Engineer: The target is a DUF695 domain-containing protein from Mycoplasmatota.

Target sequence: MDDLVFKKMRVKPGTPGVYLYAPKEYQEMVQNQDFVDFNSQMNPKFIHLFVESKKEYEIRIQEALSIMDDDARLWISYKKSNNKVKYDINRDSFFIFAKKDGLIPNANISLDEEWSCVGFKKSLE

Starting minibinder: ENPEFDSFDDMLEYFKKQGASEEAIKYLEYLIKESKKDVEDGYEDYEDGIEHVYEMLLIWLKAQQQ

In silico complex, binder last:
């Protein structure tokens, strides 16, 4: 996983951020990059949640929402299904789940061969 | 089968003319606003922005059928 993914996520260098439930590979990658400040004392503007199932989303999403300001961007990564492994989350189902939690999708990117990622902002209605 | 657009204005007028719902038009306007900001900030070029907004709208429309 390459730190160029932060450009795809439209992150300005030095953005205060957090990650939640990230794989080891992501945690190692972020130690050598200047896009997101994961050690900031400021309220995060970049929040990156990882889930492998709908159940994990349901359990974990409230933690992400509790730290998400109205102007923050939430990125949720989920595993890609293929011919061998089928996960119970896909891009289309996230649009439905996220709407119920007051999230508006605004980007969809690939992080690597294992992870897809959807960007969201809070609905202000 | 898939239309191509030269501008965000062309895309917005296309979907209005096709009778897209009020909710779909509001979402498209939101996507256009966010893409213009990304282009202005240098994170993508305008033509890529048009393509990405169109793709996001199609995903959203498909999700509404469920």
């Amino acid at each position: 996983m390459d730190d160029l993914v932060f450009k795809k996520m439209r992150v300005k260098p030095g953005t205060p951020g957090v990650y939640l439930y990230a794989p080891k590979e992501y945690q190692e990658m972020v130690q050598n990059q200047d896009f997101v400040d994961f050690n900031s004392q400021m309220n995060p503007k970049f929040i990156h949640l990882f889930v492998e199932s709908k159940k994990e989303y349901e359990i974990r999403i409230q933690e992400a929402l509790s730290i998400m300001d109205d102007d923050a961007r939430l990125w949720i990564s989920y595993k890609k299904s293929n011919n061998k492994v089928k996960y119970d989350i896909n891009r289309d189902s996230f649009f439905i789940f996220a709407k119920k939690d007051g999230l508006i999708p605004n980007a969809n990117i690939s992080l690597d061969e294992e992870w897809s990622c959807v960007g969201f902002k809070k609905s202000l209605e | 089968e898939n239309p191509e657009f030269d501008s965000f204005d062309d895309m917005l007028e296309y979907f209005k003319k096709q009778g897209a719902s009020e909710e779909a038009i509001k979402y498209l306007e939101y996507l256009i606003k966010e893409s213009k900001k990304d282009v202005e900030d240098g994170y993508e070029d305008y033509e890529d922005g048009i393509e990405h907004v169109y793709e996001m709208l199609l995903i959203w429309l498909k999700a509404q059928q469920q």

Analyst: All structures and binding effects here are computed estimates, and none has been tested by experiment.

Engineer: For the first round, how does p.Asp38Leu in the binder look for binding?

Analyst: Unremarkable, with predicted binding about the same. Asp38, in the binder's second helix, forms a salt bridge with the target's Arg10. Leucine still rests against that arginine but cannot pair with its charge, so the bridge appears dispensable in this design. The substitution is not kept.

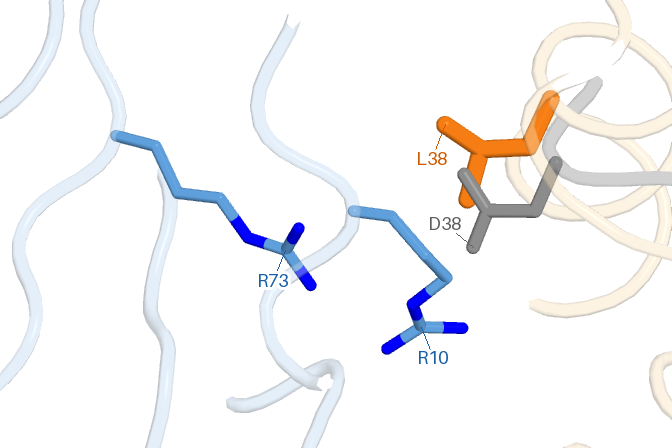
The binder's p.Asp38Leu near target Arg10 and Arg73, with the old side chain gray, the new one orange and target residues blue. Each close-up shows one of several predicted models, with close polar atoms joined by dashes; the text goes by what most predictions agree on, which may be fewer bonds.

Engineer: Rate p.His52Asp as positive, negative, or null for affinity.

Analyst: Negative, the prediction says. His52, in the binder's third helix, only grazes the target's Arg10. Aspartate might seem a natural partner for arginine, but this variant cannot be placed reliably on the target, so there are no trustworthy contacts to explain the loss. Histidine stays.

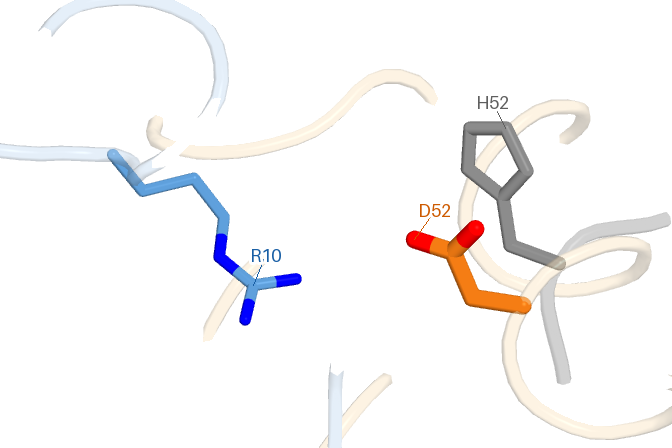
The binder's p.His52Asp, shown with target Arg10.

Engineer: Verdict on p.Gln64Phe?

Analyst: Beneficial for predicted binding. Gln64, near the end of the binder's third helix, hardly reaches the target's Lys99. Phenylalanine lies against Phe95, Ile96 and Lys99 on a target helix. The ring probably helps by covering a nonpolar patch that glutamine left open, and this becomes the best design so far.

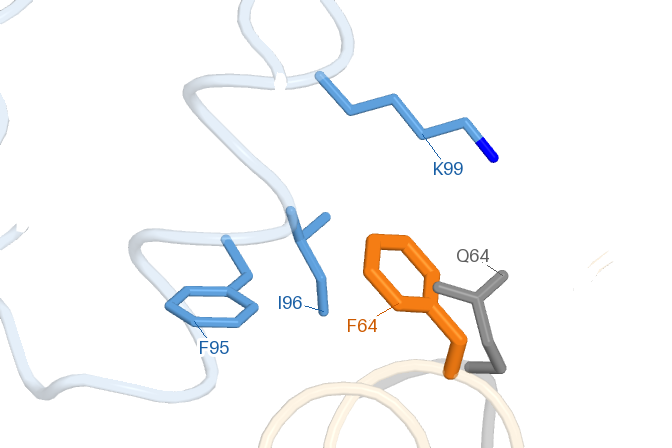
The binder's p.Gln64Phe beside target Phe95, Ile96 and Lys99.

Engineer: With Phe64 in place, does p.Glu34Pro leave binding intact?

Analyst: No, it is predicted to impair binding severely. The binder's Glu34 forms a salt bridge with the target's Lys121, whereas proline touches Arg10 instead. Other contacts shift too, and the binder's Glu44 loses its bridge to Arg10. Proline lacks the backbone hydrogen that a helix relies on, so it probably distorts the second helix as well as removing a charge. Glutamate stays.

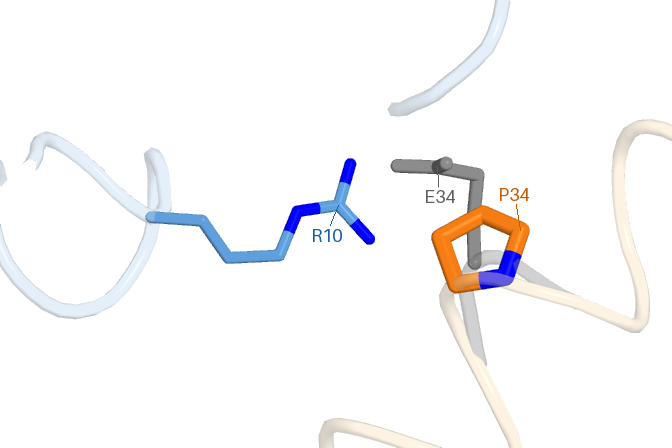
The binder's p.Glu34Pro near target Arg10, with the old binder laid onto the new pose.

Engineer: What does p.Ala63Val do to the strength of the complex?

Analyst: Strengthens it, in the model. Ala63, in the binder's third helix, touches only the target's Asp92. Valine also reaches Phe95 and Ile96, although the neighboring Phe64 gives up its own contact with Ile96. The extra methyl groups plausibly fill space along that nonpolar patch. Farther away, the binder's Asp38 gains a salt bridge to the target's Arg73. Val63 joins Phe64 in the best design so far.

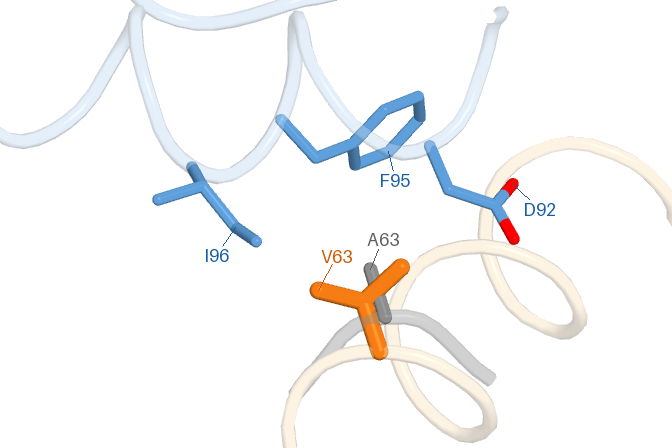
The binder's p.Ala63Val beside target Asp92, Phe95 and Ile96.

Engineer: How does p.Tyr43Trp look for binding?

Analyst: Much the same as the best design so far, by prediction. Tyr43 sits in a binder loop, lying along the target's Arg10, Val11 and Lys12 and hydrogen bonding to the Lys12 backbone. Tryptophan covers the same residues without that bond. The larger ring seems to be accommodated but brings no net gain, so it is not adopted.

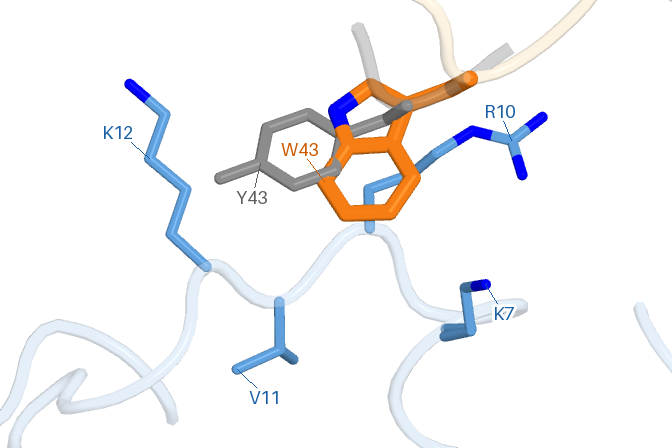
The binder's p.Tyr43Trp with target Lys7, Arg10, Val11 and Lys12.

Engineer: Is p.Phe64Met positive, negative, or null for affinity?

Analyst: Negative, going by the model. Methionine touches the target's Phe95 and Lys99, just as phenylalanine does, while elsewhere the salt bridge from the binder's Glu23 to Lys99 disappears. A flexible chain may cover this surface less well than a flat, rigid ring, though the contacts alone do not establish that. Phe64 remains.

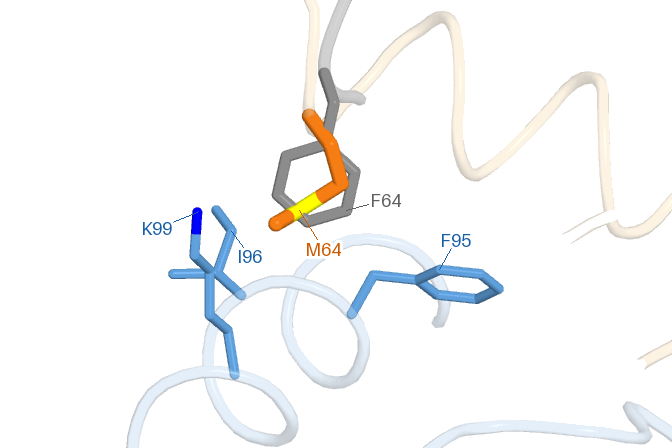
The binder's p.Phe64Met beside target Phe95, Ile96 and Lys99.

Engineer: And the verdict on p.Phe64Tyr?

Analyst: Neutral for predicted binding. Tyrosine stays against the target's Lys99 and adds a hydrogen bond to its backbone, but loses contact with Phe95. The bridge from the binder's Glu23 goes here too, so its loss alone is unlikely to explain the methionine result. Of the side chains tried here, the aromatic ones fare best. Phenylalanine is retained.

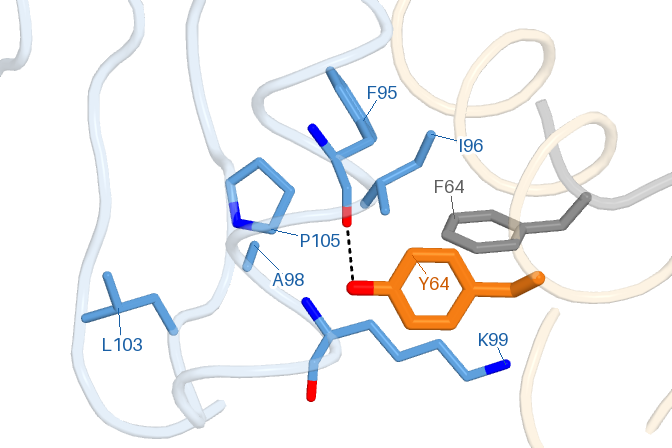
The binder's p.Phe64Tyr among target Phe95, Ile96, Ala98, Lys99, Leu103 and Pro105.

Engineer: Does p.Leu31Ile leave binding intact?

Analyst: Yes, it is expected to be essentially untouched. Leu31, in the binder's second helix, leans against Asn106 on a target strand, and isoleucine does likewise. The two are equal in size and both nonpolar, and the different branching apparently matters little here. Leucine stays.

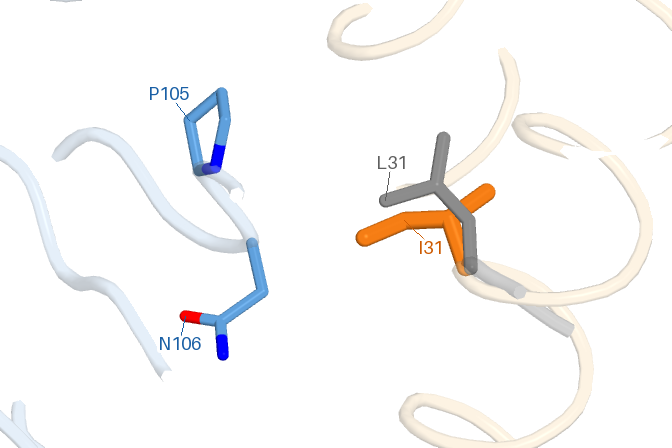
The binder's p.Leu31Ile near target Pro105 and Asn106.

Engineer: What does p.Asp38Glu do to the strength of the complex?

Analyst: Nothing notable is predicted. In the best design so far, the binder's Asp38 forms salt bridges with the target's Arg10 and Arg73, and glutamate preserves both. Long, flexible arginines can presumably adjust to either length of acid. Together with the leucine result, this suggests a tolerant position, and Asp38 is left as it is.

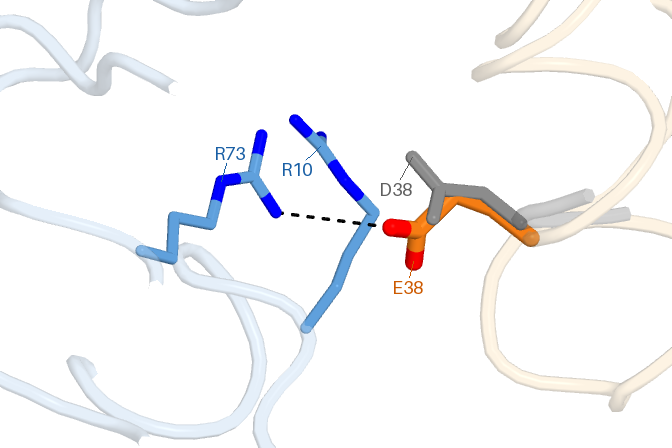
The binder's p.Asp38Glu with target Arg10 and Arg73.

Engineer: How does p.Tyr27Trp look for binding?

Analyst: Very poor; computed binding deteriorates sharply. Tyr27, in the binder's second helix, rests on the target's Ile104 and hydrogen bonds to the backbone of Pro105. Tryptophan touches both residues but loses the bond, and the binder's Trp60 comes away from the target's Phe95. The bulkier ring may be disturbing the fit around it. Tyrosine is kept.

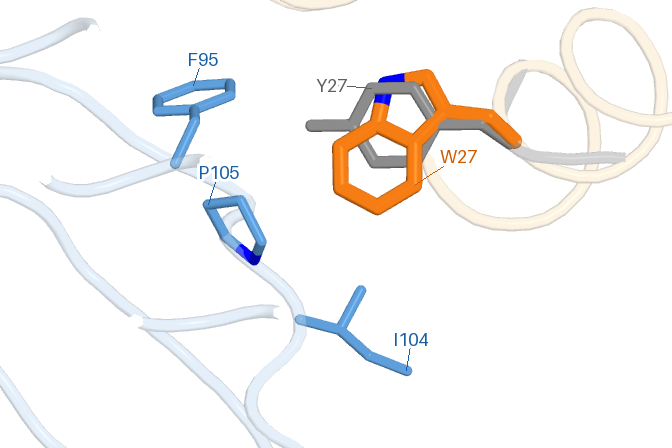
The binder's p.Tyr27Trp beside target Phe95, Ile104 and Pro105.

Engineer: Rate p.His52Glu for affinity: positive, negative, or null?

Analyst: Null, most likely, on the prediction. The binder's His52 now hydrogen bonds to the target's Arg10, and glutamate replaces that with a salt bridge, apparently an even trade. Negative charge is therefore not ruled out here. Glutamate's longer reach and greater comfort in a helix might explain why it fares better than aspartate, although aspartate was tried in an earlier design. His52 stays.

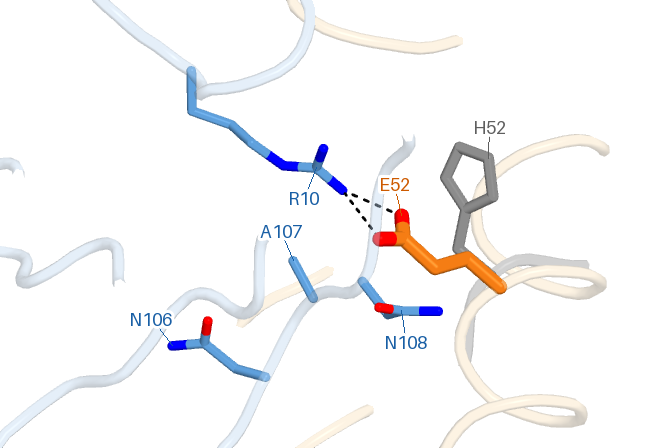
The binder's p.His52Glu with target Arg10, Asn106, Ala107 and Asn108.

Engineer: Verdict on p.Ile59Asp?

Analyst: Detrimental to predicted binding. Ile59, in the binder's third helix, nestles against the target's Arg91 and Phe95. Aspartate gains a salt bridge to Arg91 and still touches Phe95, and the binder's Lys62 no longer sits close to the like-charged Arg91. Those electrostatic gains seem not to repay the cost of putting a charge against an aromatic ring in place of a hydrophobic side chain. Isoleucine remains.

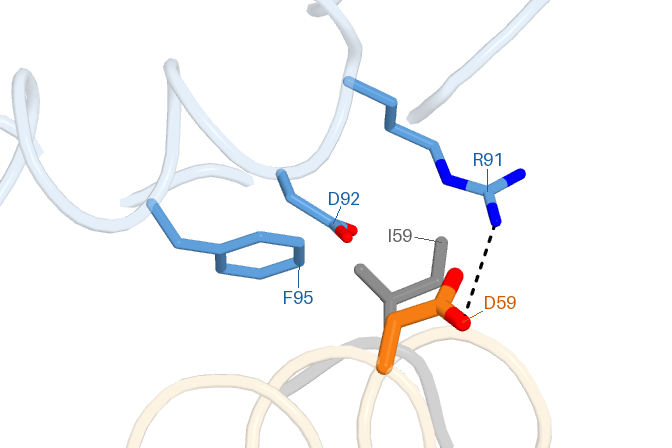
The binder's p.Ile59Asp beside target Arg91, Asp92 and Phe95.

Engineer: Does binding survive p.Tyr27Gln intact?

Analyst: No, the model has it weakening, though less drastically than with tryptophan. Glutamine only brushes the target's Ile104 and Pro105, giving up both tyrosine's close fit and its hydrogen bond to the backbone. Since a larger ring and a smaller polar side chain both fall short, the site probably favors tyrosine's particular pairing of shape and hydroxyl. Tyr27 stays.

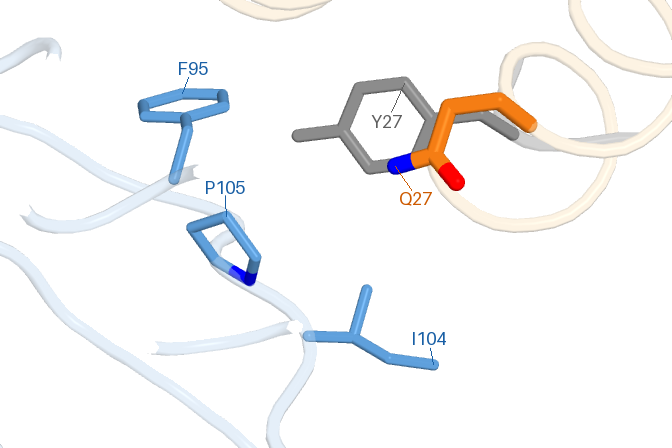
The binder's p.Tyr27Gln beside target Phe95, Ile104 and Pro105.

Engineer: What does p.Lys62Tyr do to the strength of the complex?

Analyst: Little, according to the prediction. Lys62, in the binder's third helix, forms a salt bridge with the target's Asp92 but also sits near the positive Arg91. Tyrosine simply lies against Asp92. Removing an attraction and a repulsion together may roughly cancel out, and the substitution is not carried forward.

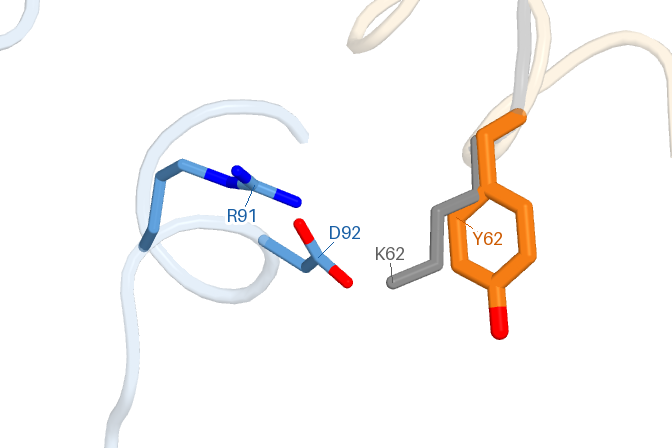
The binder's p.Lys62Tyr with target Arg91 and Asp92.

Engineer: How does p.Tyr43Phe look for binding?

Analyst: Promising: modeled binding improves. Phenylalanine keeps the binder's loop against the target's Arg10, Val11 and Lys12, without the hydrogen bond to the Lys12 backbone. Nearby, the binder's Asp41 now meets Lys12 and forms a salt bridge with it. Tryptophan also dropped the hydrogen bond and gained nothing overall, so the benefit may come from the smaller ring letting this region settle differently. Phe43 is kept.

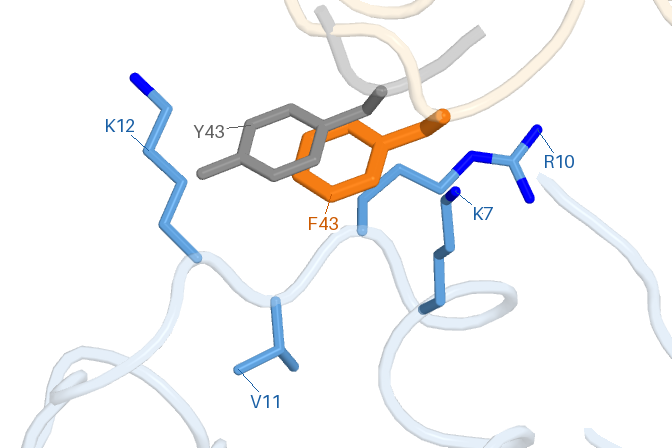
The binder's p.Tyr43Phe with target Lys7, Arg10, Val11 and Lys12.

Engineer: Which design comes out best overall?

Analyst: The one carrying p.Tyr43Phe/p.Ala63Val/p.Gln64Phe. It is predicted to bind far better than the starting design, and its interface is modeled with confidence.

Its sequence is: ENPEFDSFDDMLEYFKKQGASEEAIKYLEYLIKESKKDVEDGFEDYEDGIEHVYEMLLIWLKVFQQ

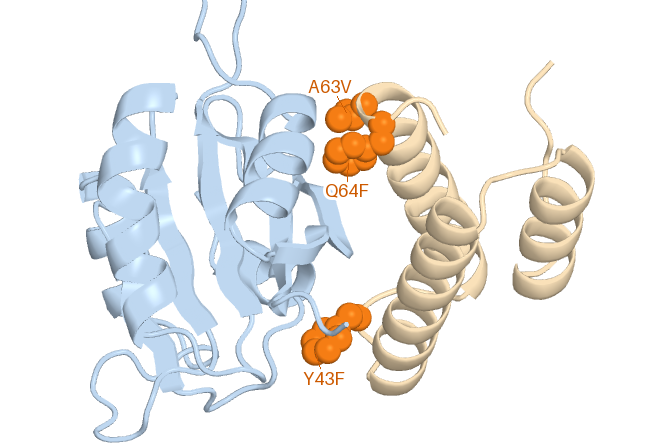
The whole final complex, with the target pale blue, the binder pale orange and the side chains that differ from the start as orange spheres.

Engineer: What does this target want from a binder?

Analyst: The predictions favor nonpolar coverage of the target helix around Phe95, Ile96 and Lys99. On the binder, that means a hydrophobic side chain such as isoleucine at 59, valine over alanine at 63, and phenylalanine or tyrosine at 64. The binder's Met56 and Trp60 also touch Phe95, though neither was varied. At the target's Ile104 and Pro105, the preference is for tyrosine at binder position 27, supplying both a ring and a hydrogen bond. Along the target loop from Arg10 to Lys12, phenylalanine does best among the aromatics tried at binder position 43.

Charge pairing seems less decisive, since removing salt bridges at binder positions 38 and 62, or adding one at 52, changes predicted binding little. The models argue against proline at 34 within the second helix, aspartate at 52 or 59, tryptophan or glutamine at 27, and methionine or the original glutamine at 64.